Sequence changes in a minibinder against a RelE/ParE family toxin

The target was a type II toxin-antitoxin system RelE/ParE family toxin from Microbacterium.

Target sequence: MTKKWVRTRTTAETELQSAIAYYLDEGAADAALGLVDEFEAALDAIGSHPTIGSPRLEIELGIPGVRVFALRTYPYVIIYFDTPEFVDVRHVLHSSRDIPNRLAD

Starting binder sequence: QNFFYLFKNADGGELRTIIRLIVLKKALRAIQKIEKLSDKITSSPEDQRIVRKIALIIFIVIAEAFIKILDDDDDDEDEEEKKKKKKQ

Folding the sequences together gives this model.
């Protein structure tokens, strides 16, 4: 079993919680549950295949090692770095936003 | 670098991620039940908005509390120091 463990940064967790709050404010707890379920499945997929995400931002912005995994059902993307020892999830962003810029480090 | 040892000693960050997802899902299931109950006992749009606001506040409090408790554990900085020492 070669699954790499996955860690979410506080910024990514806060951004996920903001996405959940958006659905709760609309009275859509079912959608919020589905978002978390799909996010969990996405982390599992990324841990099993750390190169599954698109290298689009690395190519476009020159940020080494950054990858993008888009959720299927929800308009959110996971921004993560595949490091030698673990997967570092840095952001969870709405895909309609201008994602680039300041992904930083 | 022993892969088996790394799995047994998985970083606390992975455990934190797993626990937070479990807590978030449990909170969301409770809120889902509250919304369904509210829909059955009142048809007032104002009452339903109040329930949603309360549910949102409860969710935010739970989520923020877990972030603050686990963030006091400076694991990320320690891991950078470990990588530096590993290079020697």
């Amino acid at each position: 079993m070669t699954k790499k463990w996955v860690r979410t940064r506080t910024t990514a967790e806060t951004e996920l919680q903001s996405a959940i709050a958006y659905y709760l404010d609309e009275g859509a707890a079912d959608a919020a549950l589905g978002l978390v379920d799909e996010f969990e499945a996405a982390l599992d997929a990324i841990g099993s295949h750390p190169t599954i995400g698109s290298p689009r931002l690395e190519i476009e912005l020159g940020i080494p090692g950054v990858r993008v995994f888009a959720l299927r059902t929800y308009p959110y993307v996971i921004i993560y770095f595949d490091t030698p020892e673990f997967v570092d999830v840095r952001h969870v962003l709405h895909s309609s936003r201008d994602i680039p810029n300041r992904l930083a480090d | 670098q022993n892969f088996f040892y790394l799995f047994k000693n998985a970083d606390g960050g992975e455990l934190r991620t797993i626990i937070r997802l479990i807590v978030l899902k449990k909170a969301l299931r409770a809120i889902q039940k509250i919304e369904k109950l509210s829909d059955k006992i009142t048809s007032s749009p104002e009452d339903q908005r109040i329930v949603r606001k309360i549910a949102l506040i409860i969710f935010i409090v739970i989520a923020e509390a877990f972030i603050k408790i686990l963030d006091d554990d400076d694991d990320d900085e320690d891991e950078e120091e470990k990588k530096k020492k590993k290079k020697q």

All structures and outcomes were computed rather than measured, with each change judged by how a predictive model rated the interface.

1. The first variant changed the binder's Glu35 to Lys and Glu79 to Asp. Glu35, in helix 2, lay against the target's Gly27 and Ala29, while Glu79, in helix 4, had no lasting contact. The variant scored below the starting design, which remained the template, the best design so far and the basis for the next changes. It could not be placed reliably on the target, so no contacts explained the drop, and neither change could be singled out.

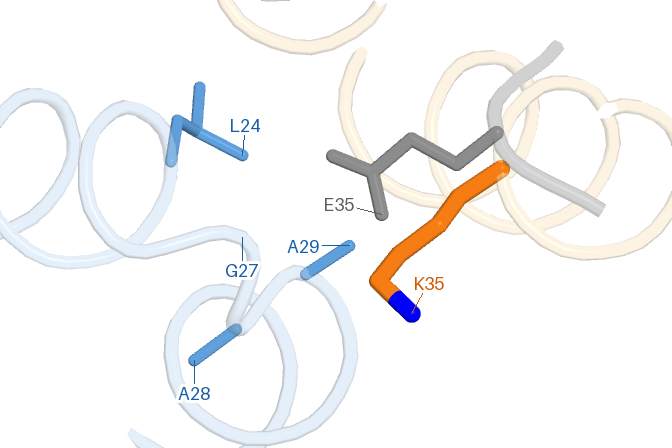
Glu35 to Lys near the target's Leu24, Gly27, Ala28 and Ala29, with the old side chain gray, the new one orange and target residues blue. The close-ups each come from a single predicted structure, whose polar contacts are dashed; the discussion ignores those that don't recur across predictions.

2. Next, the binder's Leu24 went to Asn and Glu35 to Asp, both in helix 2. The leucine grazed the target's Leu16 and Ile20, and the glutamate met its Gly27 and Ala29. This pair scored far below the template and gave no trustworthy binding arrangement. A polar amide may have been costly beside two hydrophobic side chains, although the shorter acid could also have contributed.

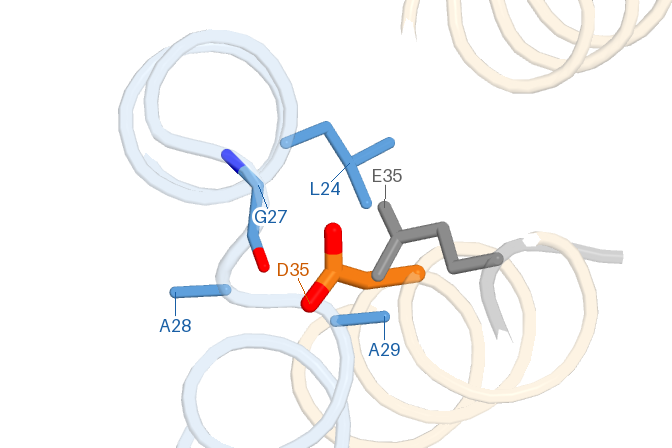
Glu35 to Asp, with the variant laid onto the earlier design's pose, near the target's Leu24, Gly27, Ala28 and Ala29.

3. The binder's Arg20, which leaned from helix 2 onto the target's Glu13 and formed a salt bridge with it, was changed to Leu. The variant scored above the template and replaced it. Leu20 still touched Glu13, while the binder's Arg16 took over the salt bridge and hydrogen-bonded to the target's Thr10. The binder's Ile67 also reached Glu13, and its Glu35 left the target's Gly27. Leucine probably preserved the packing while letting a neighboring arginine pair with the charge.

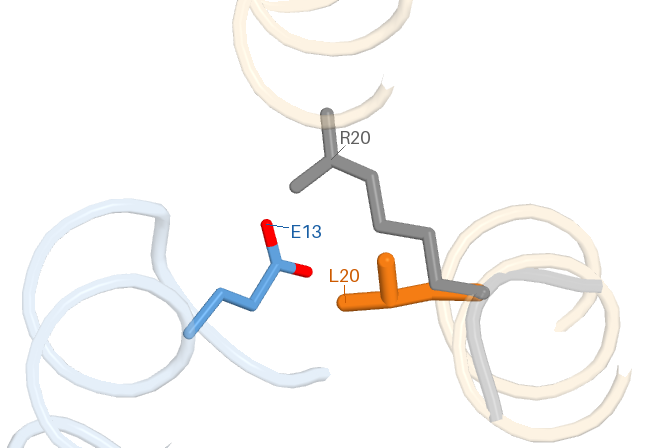
Arg20 to Leu beside the target's Glu13.

4. The binder's Leu24 was changed to Met, and Lys87 to Leu. The former only brushed the target's Leu16 and Ile20, and the latter, in helix 4, had no regular partner. Scoring above the template, this variant was carried forward. Met24 settled against the target's Leu16, Gln17 and Ile20, and Gln17 also gained a backbone hydrogen bond with the binder's Ile60 and contact with its Ile67. Leu87 stayed out of the interface, so better filling by the long, flexible methionine was the likelier cause, though it was not tested alone.

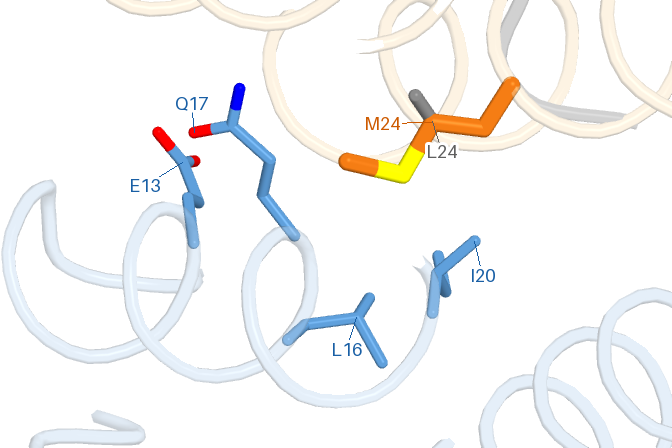
Leu24 to Met among the target's Glu13, Leu16, Gln17 and Ile20.

5. This variant combined Glu14 to Gln with Lys53 to Leu. The binder's Glu14, in helix 2, rested on the target's Trp5, whereas Lys53, in helix 3, made no consistent contact. The result scored far below the template. No dependable complex emerged, leaving it unclear which change mattered, or why.

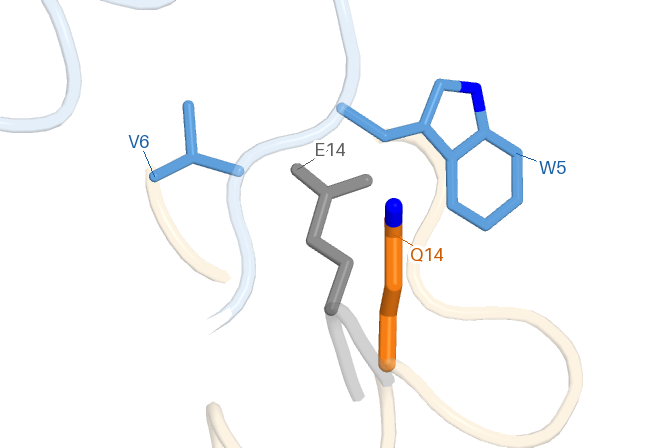
Glu14 to Gln, with the variant laid onto the earlier design's pose, near the target's Trp5 and Val6.

6. In binder helix 3, Leu56, which sat against the target's Ala21, Leu24 and Asp25, was changed to Phe. This single change scored far below the template. The new ring lay on the target's Ile20 and Leu24, and the binder's Phe59 lost both of those contacts. The binder's Arg52 gained a hydrogen bond to the backbone of target Leu24, but its Arg16 lost the one to Thr10. The bulkier residue seemed to displace a neighbor that already covered this hydrophobic patch.

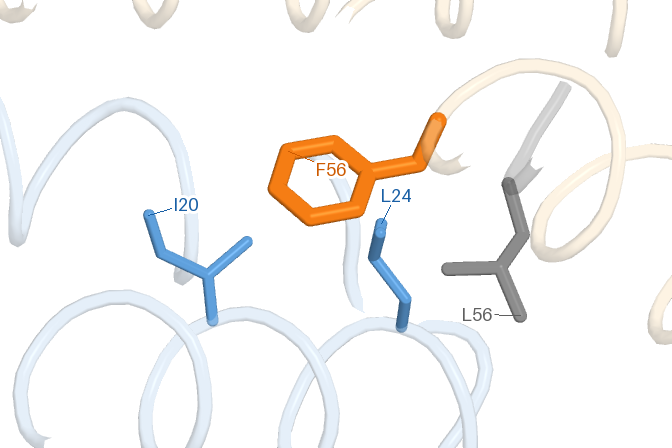
Leu56 to Phe, with the old binder laid onto the new pose, beside the target's Ile20 and Leu24.

7. In binder helix 2, Thr17 went to Gln and Leu28 to Ile. Thr17 had touched the target's Thr8 and hydrogen-bonded to its side chain and backbone, while Leu28 nestled among the target's Ile20, Leu24, Ala32 and Leu33. The variant scored about level with the template, which was kept. Gln17 bonded to the backbone of the target's Val6 and Thr8 and lay along Arg7 and Thr8, and Ile28 added the target's Ala29. Losses elsewhere, including the bond from binder Arg16 to target Thr10, may have offset these gains.

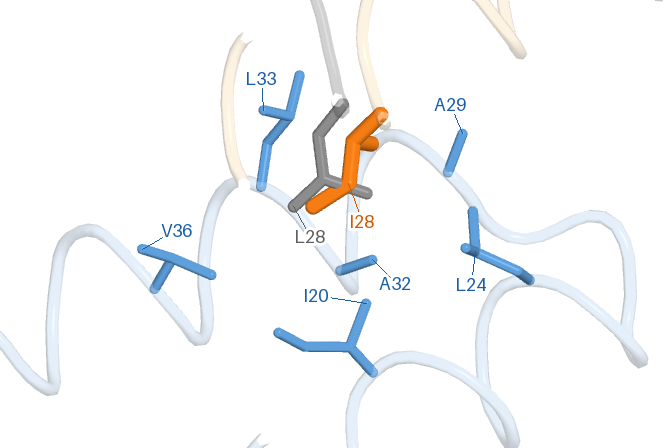
Leu28 to Ile among the target's Ile20, Leu24, Ala29, Ala32, Leu33 and Val36.

8. Ala10, a binder loop residue with no stable target contact, was changed to Gln. The variant scored much the same as the template and was set aside. Gln10 found no stable partner either, which probably explained the lack of effect.

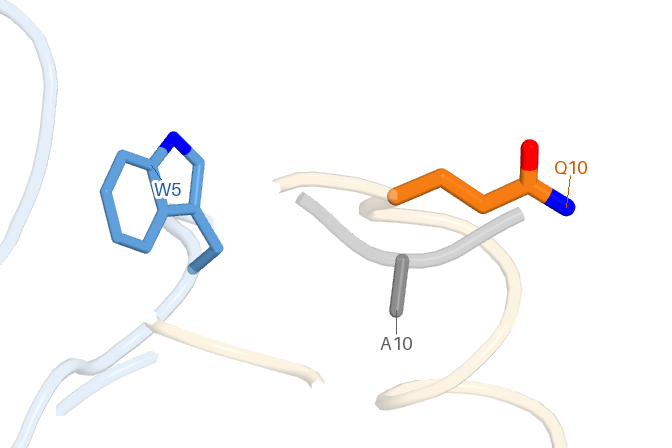
Ala10 to Gln near the target's Trp5.

9. Ala10 to Gln was then paired with Gln32 to Ile. The loop alanine had no regular partner, and the binder's Gln32, in helix 2, hydrogen-bonded to the target's Asp30. Together the changes scored above the template, and both were kept. Ile32 packed against the target's Ala29, Asp30 and Leu33, while Gln10 remained unengaged. Since the loop change alone had been neutral, the gain most likely came from trading a hydrogen bond for broader nonpolar contact.

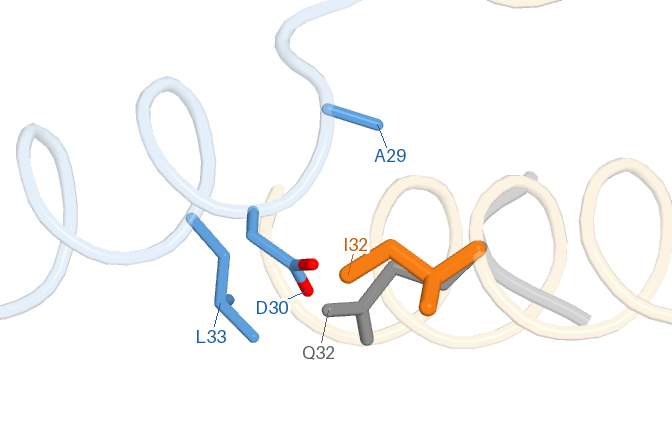
Gln32 to Ile beside the target's Ala29, Asp30 and Leu33.

10. Glu77, in binder helix 4 and without a persistent target contact, was shortened to Asp. The variant scored on a par with the template and was not adopted. Asp77 kept the charge and also stayed off the target, so presumably little changed.

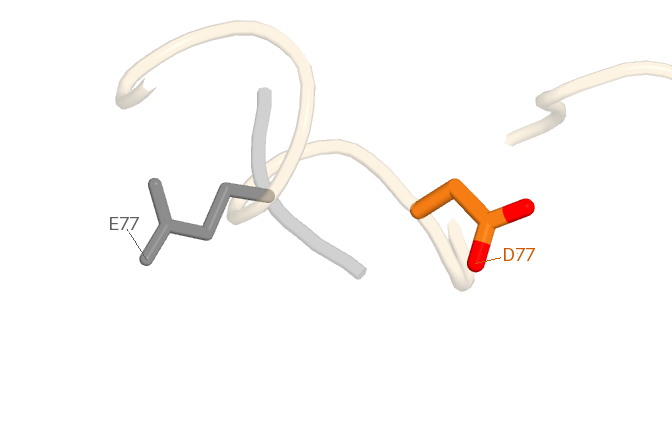
Glu77 to Asp, with the old binder laid onto the new pose and no target residue close enough to draw.

11. The binder's Ala63, which touched the target's Gln17 from helix 3, became Val. This scored about even with the template, so alanine stayed. Val63 met the same glutamine, and the binder's Arg16 lost its hydrogen bond to the target's Thr10. Extra nonpolar bulk apparently offered little to a polar partner.

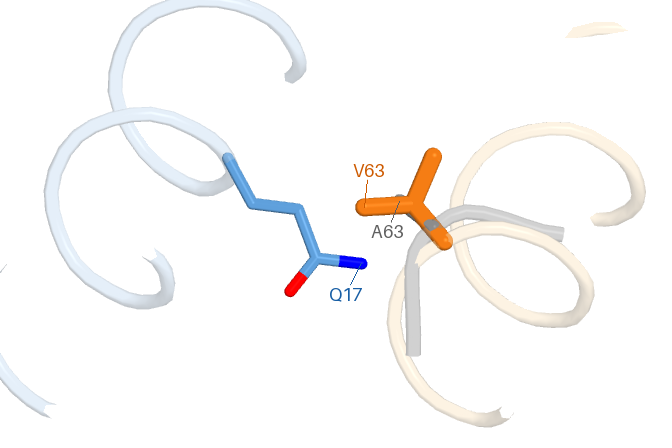
Ala63 to Val beside the target's Gln17.

12. In binder helix 1, Phe4, which had no sustained contact with the target, was changed to Asn. The variant scored roughly the same, and the template stood. Asn4 also lay outside the interface, probably the reason so different a side chain was tolerated.

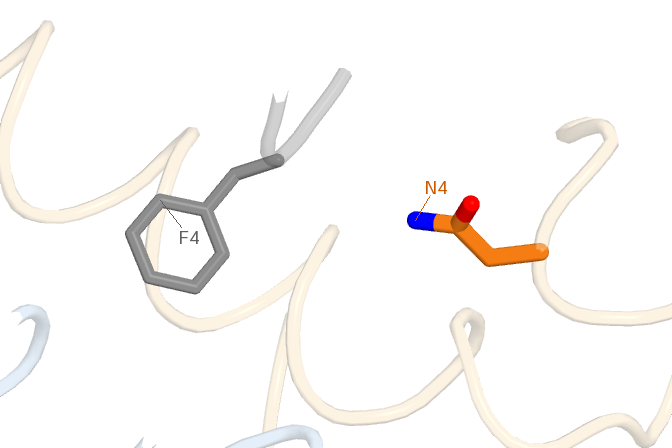
Phe4 to Asn, with the old binder laid onto the new pose and no target residue near enough to show.

13. The binder's Arg29 went to Gln and Ala63 to Leu. Arg29, in helix 2, had rested on the target's Leu33, and Ala63 on its Gln17. The pair scored below the template. Both new residues kept those partners, but Gln17 lost its contact with the binder's Met24 and its backbone hydrogen bond with Ile60, and binder Leu56 parted from target Asp25. Leucine may have crowded Gln17 where the smaller valine had fitted, though a cost from removing the arginine could not be excluded.

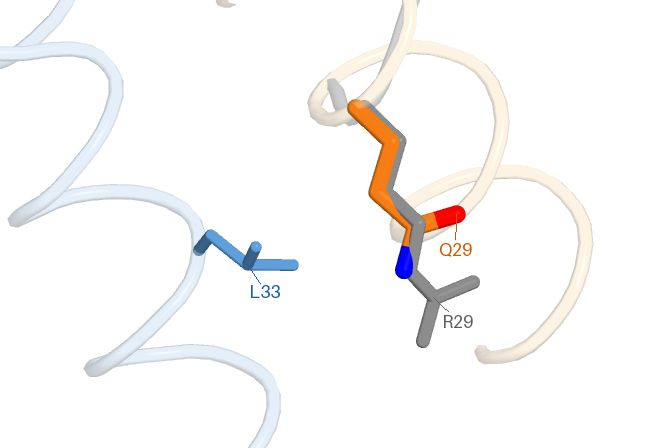
Arg29 to Gln beside the target's Leu33.

14. Leu28 to Ile was tried alone, at the binder position surrounded by the target's Ile20, Leu24, Ala32 and Leu33. It scored level with the template and was not retained. Ile28 held all of these but Leu24, suggesting that the hydrophobic patch accepted either isomer.

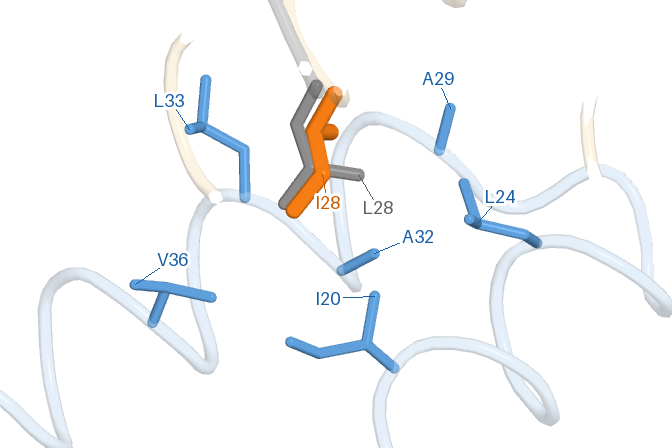
Leu28 to Ile with the target's Ile20, Leu24, Ala29, Ala32, Leu33 and Val36.

15. The binder's Ala63, still lying against the target's Gln17, was changed to Ser. The variant scored above the template and took its place. Ser63 hydrogen-bonded to Gln17, and the binder's Ile60 now packed against that residue too. A small hydroxyl side chain likely gave the amide a partner without crowding it, which alanine, valine and leucine could not supply.

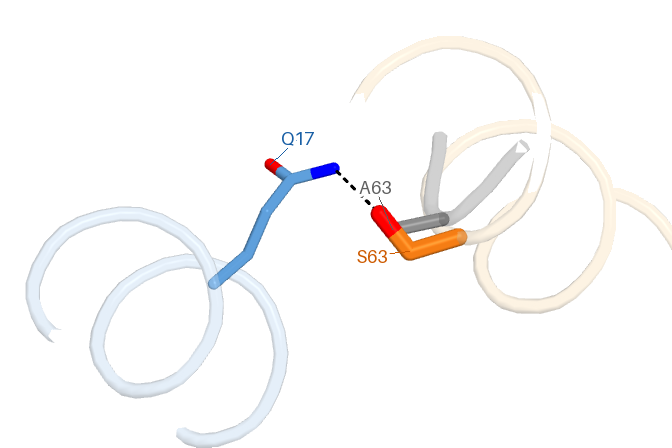
Ala63 to Ser beside the target's Gln17.

16. Ile67, which spanned the target's Glu13 and Gln17 from binder helix 3, was changed to Leu. This variant scored below the template. Leu67 kept Glu13 but lost Gln17, although the binder's Ser63 added packing there. Isoleucine's branch near the backbone probably helped it reach both residues.

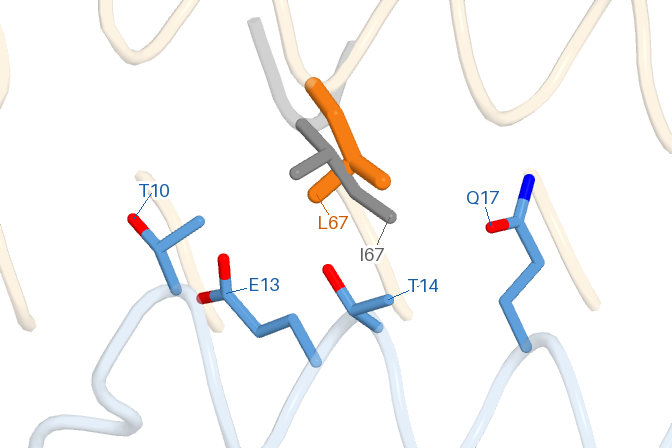
Ile67 to Leu near the target's Thr10, Glu13, Thr14 and Gln17.

17. Leu28 to Ile was repeated on the template carrying Ser63, where the binder's leucine still touched the target's Ile20, Leu24, Ala32 and Leu33. Again the variant scored about the same, and leucine stayed. Ile28 let go of target Leu24, while the binder's Arg52 met that residue and bonded to the backbone of target Asp25, and binder Gln10 reached target Trp5. These shifts appeared to balance out.

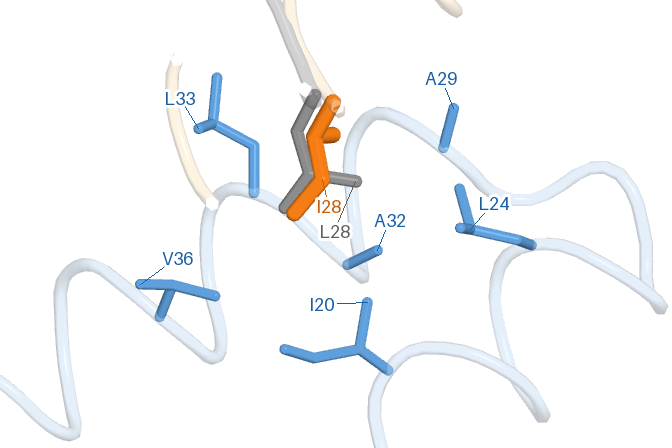
Leu28 to Ile shown against the target's Ile20, Leu24, Ala29, Ala32, Leu33 and Val36.

The best design overall was variant 15, which scored far above the start and had a confidently predicted interface. It carried Ala10 to Gln, Arg20 to Leu, Leu24 to Met, Gln32 to Ile, Ala63 to Ser and Lys87 to Leu, of which the first and last may have been passengers.

Final binder sequence: QNFFYLFKNQDGGELRTIILLIVMKKALRAIIKIEKLSDKITSSPEDQRIVRKIALIIFIVISEAFIKILDDDDDDEDEEEKKKKKLQ

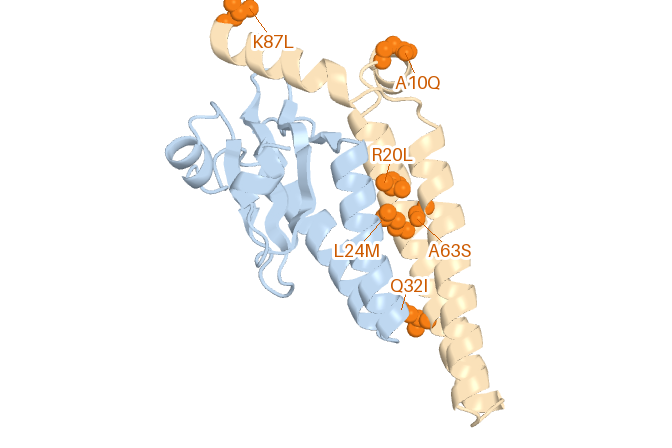
The whole final complex, with the target pale blue, the binder pale orange and the side chains that differ from the start as orange spheres.

The predictions favored an interface carried by binder helices 2 and 3, with a nonpolar center. Binder Leu20 lay on target Glu13, Met24 on target Leu16 and Ile20, and Ile32 on target Ala29 and Leu33. Binder Leu56, Phe59 and either Leu or Ile at 28 covered the patch around the target's Ile20 and Leu24. The target's Gln17 was best served by a small hydrogen-bonding residue at binder position 63 and by isoleucine at 67. Around this center, binder Thr17 bonded to target Thr8, Arg16 paired with target Glu13, and Lys25 with target Asp37 and Glu40, though neither basic residue was varied.

The predictions disfavored Phe at binder position 56 and Leu at 67. With less certainty, because the changes came in pairs, they also argued against Asn at 24, Leu at 63 alongside Gln at 29, and replacing the binder's Glu14 or Glu35.